# Mutating a nanobody against an HK97 gp10 family phage protein

The target, an HK97 gp10 family phage protein from Archangiaceae (possibly one domain of it): MPPRRNSRIRVKMKVDVRPLRLLRDNAQQVLRALDHPLRDAARLILDISLFFVPRGGAPGDPLNLADTAFLDGPFFNPERKSSTWTCGYAHPAAGAIHQGFHWGDALKPPPDFLRRATKGISRQLKKGVGTVLMQEIAKLTS

The starting binder, a 114-residue nanobody: QVQLQESGGGLVQAGGSLRLSCAASGSIGRIDFMGWYRQAPGKQREFVAISATGNNYYAGSVKGRFTISRDNAKNTVYLQMNSLEPEDTAVYYCNVFQGLTRYWGQGTQVTVSA

Modelled complex:
Amino acid sequence: MPPRRNSRIRVKMKVDVRPLRLLRDNAQQVLRALDHPLRDAARLILDISLFFVPRGGAPGDPLNLADTAFLDGPFFNPERKSSTWTCGYAHPAAGAIHQGFHWGDALKPPPDFLRRATKGISRQLKKGVGTVLMQEIAKLTS
Amino acid sequence: QVQLQESGGGLVQAGGSLRLSCAASGSIGRIDFMGWYRQAPGKQREFVAISATGNNYYAGSVKGRFTISRDNAKNTVYLQMNSLEPEDTAVYYCNVFQGLTRYWGQGTQVTVSA
């Protein structure tokens, strides 16, 4: 579990099955079917964010920003009938680096690198969740 | 099921080029993401490049040297690897997502000699 005082940026992927009664009434089965797909999607966001994340740090620094990448989940909420996977970076400077810096003439990391990775694939991720939900509906109605 | 067939690996001298291909077949539906990971001996598998609709993304270590491209009609992804370095030596794995289902190829060896 990344330390909260060192974790400065994260993205959550949450699925809430309350809006449709058939899914809500079978939430455990539906959310279980989504578990590995959501984990793989969260890993993909992290991998793409490496396109943007700086490769700084002194040689041997155990807290290089890229090395603080984390993936947490699933977090089930039985009352809200939801499942969440979280990914991000837990470096003390992650928030500042994520906002971007100017360093003389040197290139700077692009700002919002985790959000930009998420935005770049978010529509496809949303469609993929919908596909799994439709497959689960088909199972429950056959 | 999506089946993945990789090709194009081999031995090349430093400074040389290779082009990897990965064709997806089987249950033909929309393939949302196609890309490449690699694993060097004793290391974890690492992201190399991925092609999503409208955008391509690269690991920083290959940016500017490798180019990913995609032929949607053939469900095939390519990785053009230029200016190869010994550090690029690895087994390269094709990776695709159909919806949220992730598929891996069996890998193709790339060896870059000094």

The site lay on two helical stretches of the target. One ran from Pro37 to Phe52, mixing hydrophobic side chains with the acidic Asp40 and Asp47. The other ran from Gly120 to Thr131 and included Ile121, Gln124 and the basic Arg123 and Lys127.

All structures and outcomes here were computed, not measured. Each step mutated the nanobody's working design, the best so far, and was compared with it. Numbering is sequential along each chain and follows no antibody scheme.

## 1. Tyr57 to Val

Mutating Tyr57 to Val scored far below the starting design. This CDR2 tyrosine had rested against the target's Ile48, Phe51 and Phe52, and the variant could not be placed reliably. Valine was probably too short to cover that hydrophobic patch.

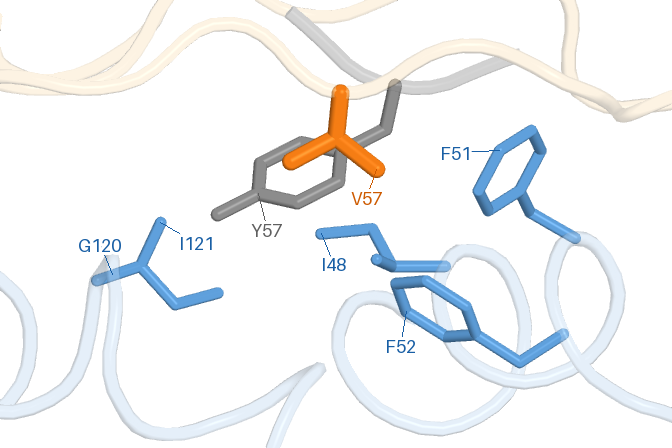
Tyr57 to Val near target Ile48, Phe51 and Phe52, with the old side chain gray, the new one orange and target residues blue. Only one of the repeated predictions is pictured each time, with dashes for its possible hydrogen bonds; only those that persist from model to model count as bonds in the text.

## 2. Phe33 to Arg

Changing Phe33 to Arg was predicted to weaken binding greatly. The CDR1 ring had bridged both helices, touching the target's Leu44, Ile121 and Gln124. No dependable binding mode emerged with arginine, whose charge likely suited this largely nonpolar spot poorly.

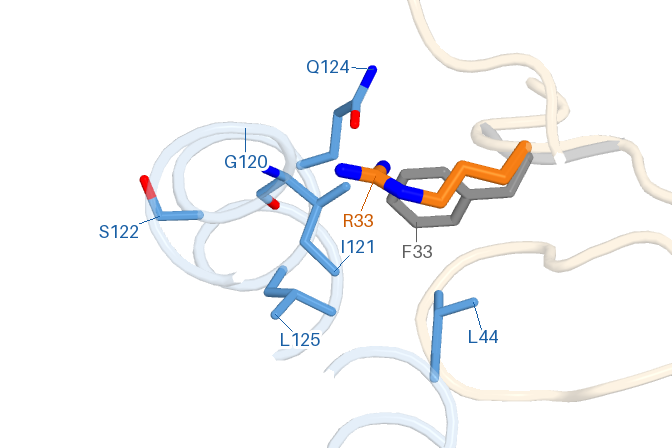
Phe33 to Arg, overlaid on the earlier pose, near target Leu44, Ile121 and Gln124.

## 3. Phe33 to Gly, Asn55 to Ser

With Phe33 to Gly and Asn55 to Ser, the modelled interface deteriorated severely, leaving the arrangement uncertain. Asn55 in CDR2 had made no consistent contact, so suspicion fell on the missing ring, though this pair could not isolate it.

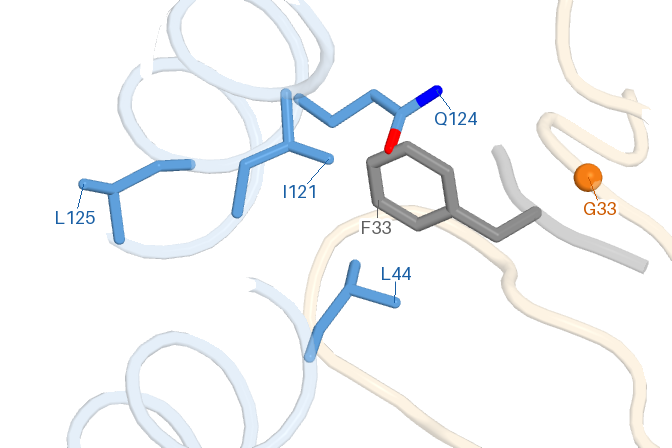
Phe33 to Gly near target Leu44, Ile121, Gln124 and Leu125.

## 4. Thr53 to Asp

Mutating Thr53 to Asp scored above the working design. The CDR2 threonine had hydrogen-bonded to the target's Gln124, which aspartate only grazed, so the contacts did not explain the gain. A negative charge near the target's basic residues may have helped. Asp53 was carried forward.

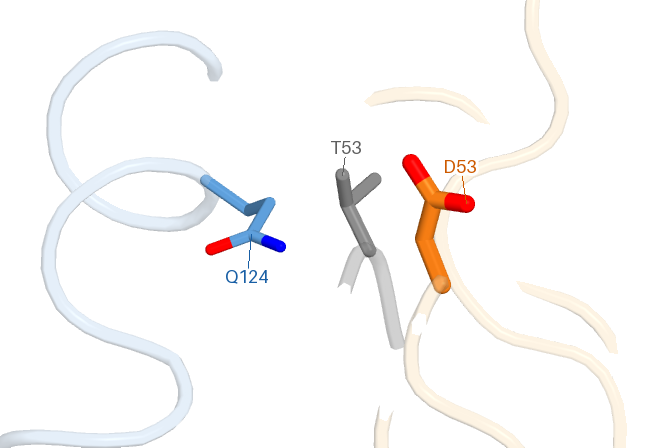
Thr53 to Asp beside target Gln124.

## 5. Phe97 to Arg

Phe97 to Arg was far inferior by the score. This CDR3 ring had lain against the target's Asp40 and Leu44. Arginine might in principle have paired with the aspartate, but the variant found no convincing placement, suggesting that nonpolar packing mattered more.

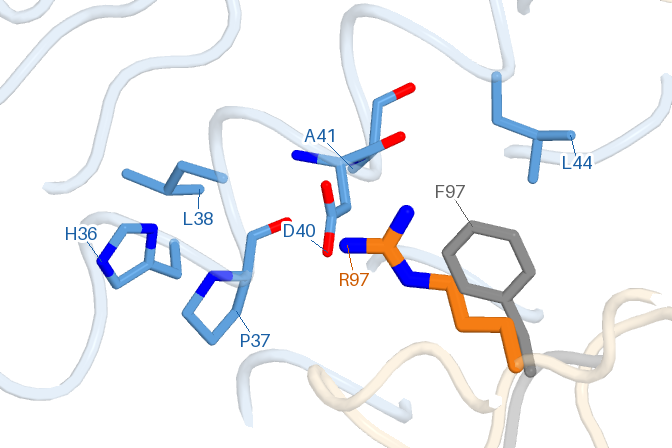
Phe97 to Arg, overlaid on the earlier pose, near target Asp40, Ala41 and Leu44.

## 6. Tyr58 to Ile, Phe97 to Val

Combining Tyr58 to Ile with Phe97 to Val was predicted to weaken binding sharply. Tyr58 in CDR2 had contacted the target's Phe51, and the new complex was too uncertain to interpret. Valine may have been too small to replace the ring against the target's Leu44, but either mutation could have contributed.

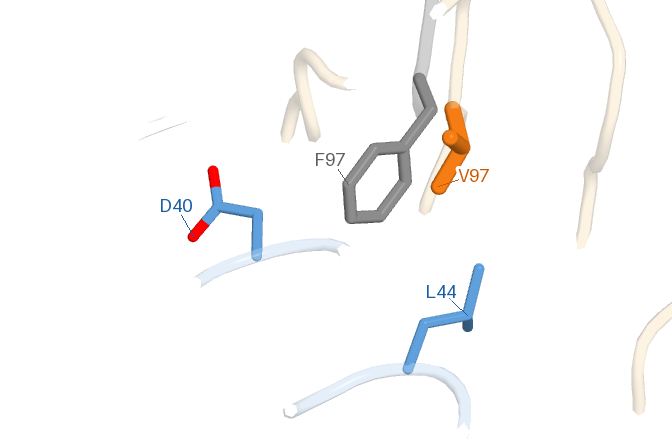
Phe97 to Val beside target Asp40 and Leu44.

## 7. Gly29 to Ser, Tyr58 to Leu, Gly99 to Thr

The modelled interface improved with Gly29 to Ser, Tyr58 to Leu and Gly99 to Thr. Position 29 in CDR1 still had no regular partner, and Leu58 only brushed the target's Phe51. In CDR3, glycine had skimmed the target's Gly128, while threonine also lightly reached Gln124 and Lys127.

Elsewhere, the binder's Asp32 gained a hydrogen bond to target Gln124, and its Phe33 and Phe97 reached target Ile48 and Ala41, respectively. The nanobody may have seated more snugly, though no single mutation could be credited. All three were kept.

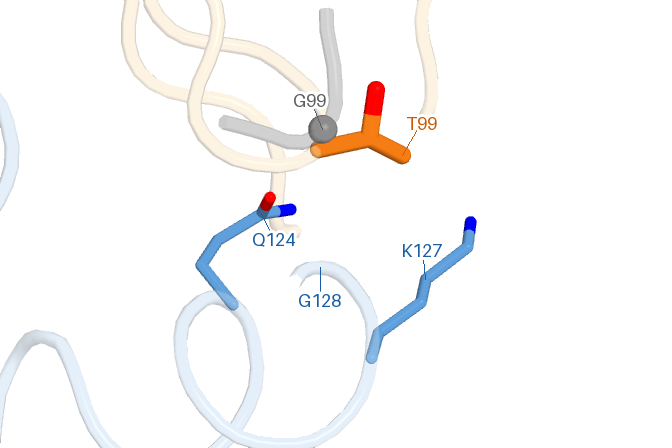
Gly99 to Thr near target Gln124, Lys127 and Gly128.

## 8. Gly54 to Thr, Arg102 to Phe

Gly54 to Thr with Arg102 to Phe scored level with the working design. Position 54 in CDR2 had no lasting contact either way. Arg102 in CDR3, which by now formed a salt bridge with the target's Asp47, gave way to a ring against Asp40 and Leu44. The binder's Asp32 lost its hydrogen bond, and its Phe33 lost target Ile48. Gains and losses may have cancelled, and neither mutation was adopted.

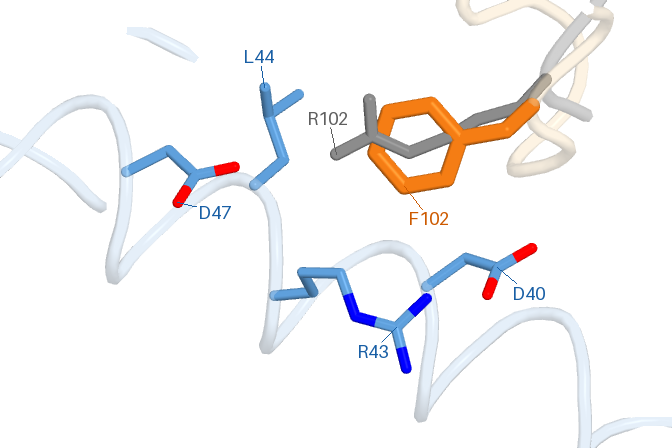
Arg102 to Phe near target Asp40, Arg43, Leu44 and Asp47.

## 9. Gln98 to Arg

Gln98 to Arg left predicted binding essentially unchanged. Both side chains at this CDR3 position made only glancing contact with the target's Gln124, so the added charge had no evident partner. The working design retained Gln98.

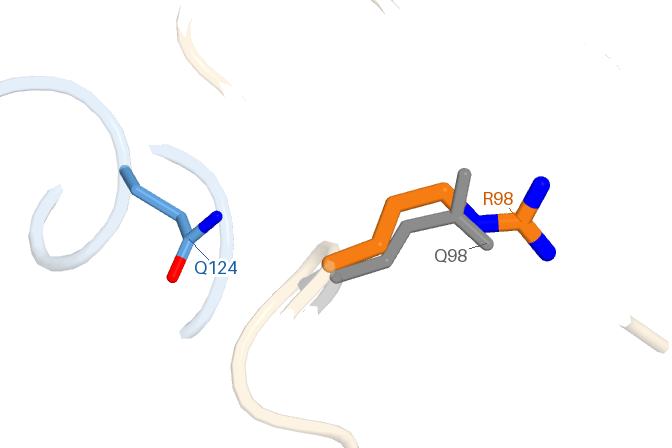
Gln98 to Arg beside target Gln124.

## 10. Phe33 to Pro, Gly54 to Thr

Phe33 to Pro plus Gly54 to Thr scored far below the working design, with no trustworthy model of the complex. Thr54 had appeared in step 8 without such a drop, which pointed to proline. It probably could not replace the ring's packing against the target's Leu44, Ile48, Ile121 and Gln124, and may also have distorted the backbone.

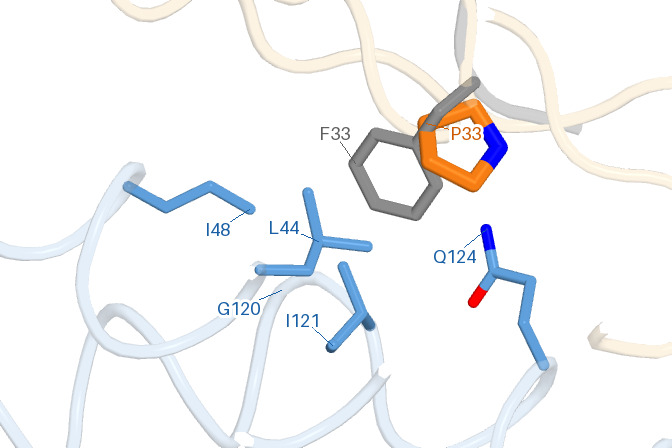
Phe33 to Pro near target Leu44, Ile48, Ile121 and Gln124.

## 11. Ile50 to Val

Ile50 to Val was about equal by the score. Trimming this CDR2 side chain loosened its packing on the target's Ile48 to a faint touch, apparently at little cost. Ile50 stayed.

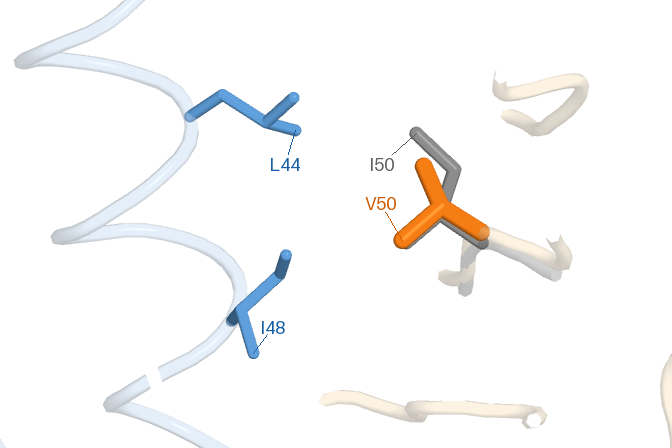
Ile50 to Val near target Leu44 and Ile48.

## 12. Phe33 to Arg, Leu58 to Phe, Thr99 to Ala

Under Phe33 to Arg, Leu58 to Phe and Thr99 to Ala, the modelled interface deteriorated drastically and lost any clear arrangement. Leu58 and Thr99 had touched the target only lightly. Given step 2, replacing the ring between the helices with arginine was probably enough to explain this.

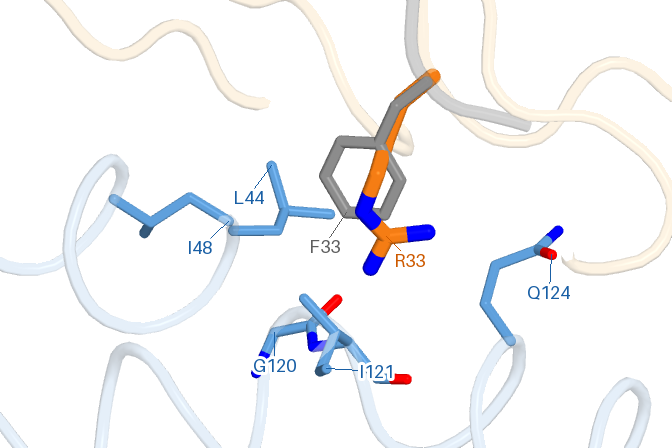
Phe33 to Arg, overlaid on the earlier pose, near target Leu44, Ile48, Ile121 and Gln124.

## 13. Asn56 to Glu, Leu100 to Asn, Arg102 to Lys

Asn56 to Glu, Leu100 to Asn and Arg102 to Lys together were far inferior by the score. No reliable complex was obtained. Asn56 in CDR2 had only skirted the target's Phe51, and lysine preserved the charge that had paired with target Asp47. Leu100 in CDR3, however, had nestled among the target's Pro37, Leu125, Gly128 and Val129. A polar amide there was the likeliest cause, though it was not tested alone.

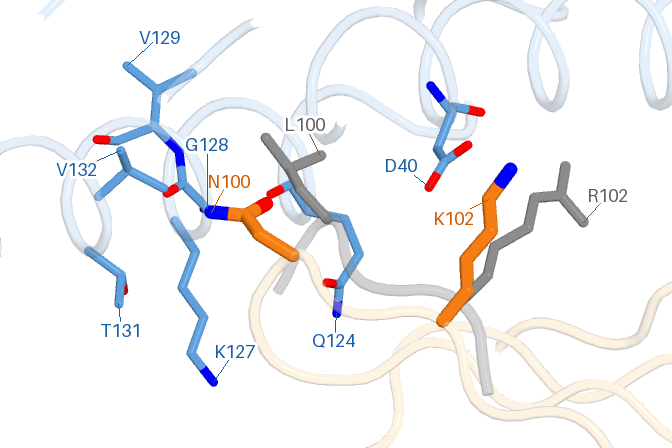
Leu100 to Asn and Arg102 to Lys, overlaid on the earlier pose, near target Asp40, Gln124, Gly128 and Val129.

## 14. Asp32 to Thr

Asp32 to Thr was predicted to weaken binding. The CDR1 aspartate had hydrogen-bonded to the target's Gln124, while threonine scarcely reached it. The carboxylate was presumably the better partner for that amide.

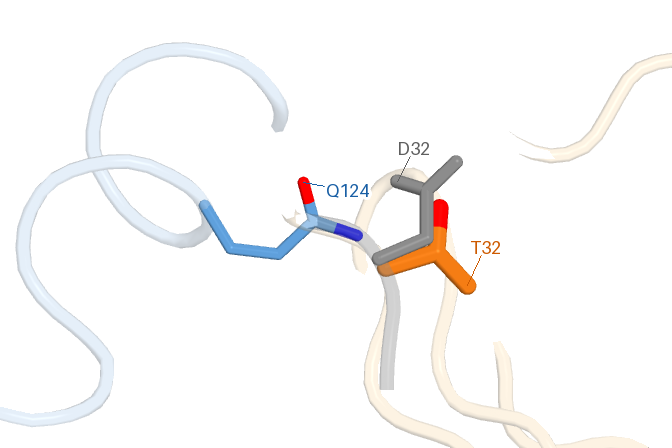
Asp32 to Thr beside target Gln124.

## 15. Ile31 to Tyr, Leu100 to Tyr

Ile31 to Tyr with Leu100 to Tyr scored far lower, and the binder's position became uncertain. Ile31 in CDR1 had leaned on the target's Arg123. Tyrosine may have been too bulky or polar for the hollow around the target's Leu125 and Val129 that Leu100 had occupied, but the two effects could not be separated.

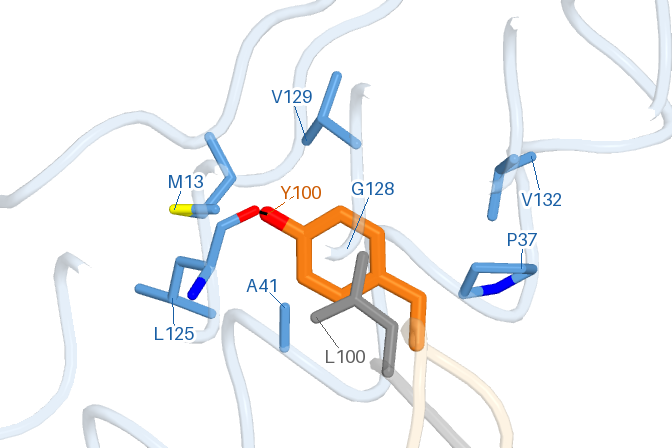
Leu100 to Tyr near target Pro37, Leu125, Gly128 and Val129.

## 16. Thr99 to Gln

Thr99 to Gln made no real difference to the score. The longer side chain traded light contacts around the target's Gly128 for packing on Thr131. The binder's Arg30 and Ile50 gained contacts with target Lys127 and Leu44, respectively, but the contacts its Asp32, Phe33 and Phe97 had gained in step 7 lapsed or loosened. This looked like an even exchange, and Thr99 remained.

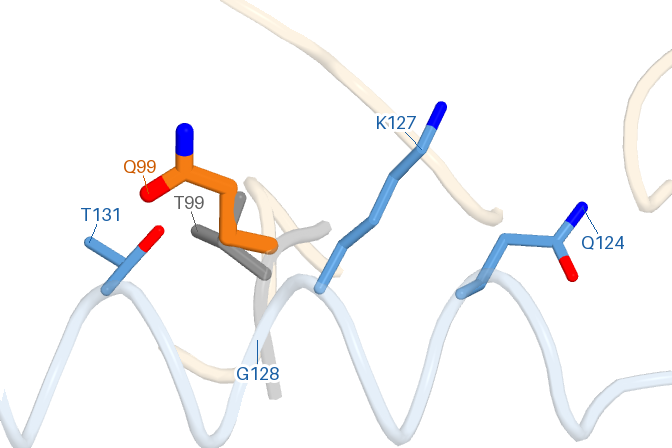
Thr99 to Gln near target Gln124, Lys127, Gly128 and Thr131.

## 17. Asp53 to Leu, Thr99 to Pro, Arg102 to Tyr

Asp53 to Leu, Thr99 to Pro and Arg102 to Tyr together were inferior by the score. Asp53 had by now formed a salt bridge with the target's Arg123, and this was lost along with Arg102's bridge to target Asp47. Leucine, proline and tyrosine instead rested on the target's Gln124, Thr131 and Asp40, respectively. The binder's Asp32 hydrogen bond and Phe33's contact with target Ile48 also went. Step 8 had tolerated similar losses apart from the Asp53 bridge, making that a plausible cause, although proline could have contributed.

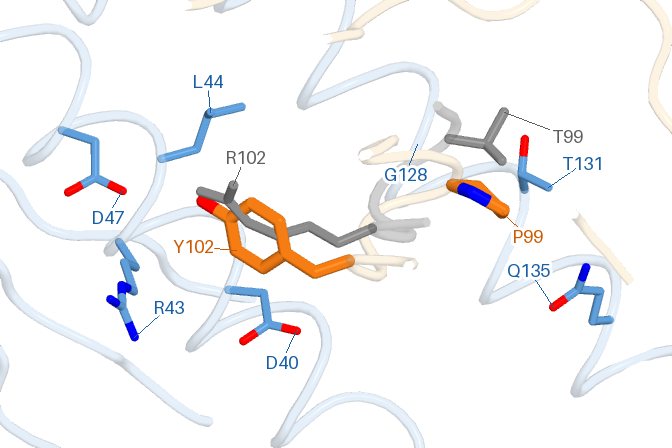
Arg102 to Tyr and Thr99 to Pro near target Asp40, Asp47, Gly128 and Thr131.

## 18. Gln98 to Arg, Arg102 to Phe

Pairing Gln98 to Arg with Arg102 to Phe was predicted to strengthen binding. Arg98 still only brushed the target's Gln124, while Phe102 exchanged the salt bridge to target Asp47 for packing on Asp40. The binder's Leu100 also reached target Gln124, and unlike in step 8, Asp32 and Phe33 held their contacts. Neither mutation had helped in its earlier setting, so the gain may have depended on the combination. Both were kept.

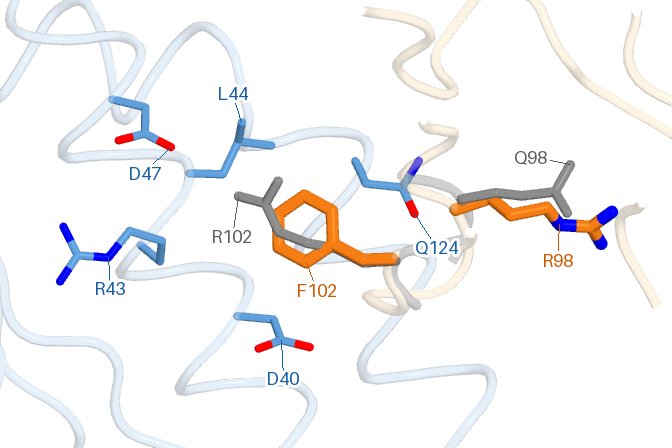
Arg102 to Phe and Gln98 to Arg near target Asp40, Asp47 and Gln124.

## What this target wants from a binder

The best design came from step 18: QVQLQESGGGLVQAGGSLRLSCAASGSISRIDFMGWYRQAPGKQREFVAISADGNNYLAGSVKGRFTISRDNAKNTVYLQMNSLEPEDTAVYYCNVFRTLTFYWGQGTQVTVSA

It carried Ser29, Asp53, Leu58, Arg98, Thr99 and Phe102 and scored far above the start, with moderate confidence in its predicted interface.

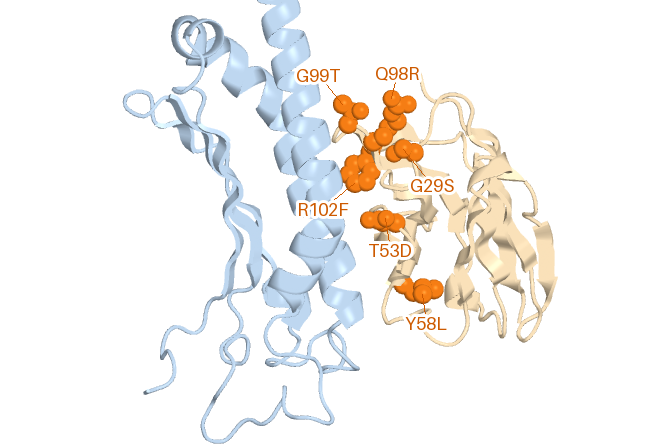
The final complex, with the target pale blue, the binder pale orange and side chains that differ from the start as orange spheres.

The predictions favored a hydrophobic core on the binder: Phe33 between the helices, Tyr57 on the target's Ile48, Phe51 and Phe52, and Phe97 over its Asp40, Ala41 and Leu44. Less directly, they supported a medium-sized aliphatic residue at binder position 100, against the target's Leu125 and Val129.

Around that core, they favored binder Asp32 for target Gln124 and binder Asp53 for target Arg123. The framework's Tyr37 retained its hydrogen bond to target Asp47, though it was never varied. Binder positions 50, 58, 98, 99 and 102 allowed some latitude, and the salt bridge from Arg102 was dispensable.

The predictions argued against shrinking the core aromatics, putting arginine at binder positions 33 or 97, or giving up the aspartate at 32. Polar or bulky replacements for Leu100 also looked risky, though they were only tried alongside other mutations.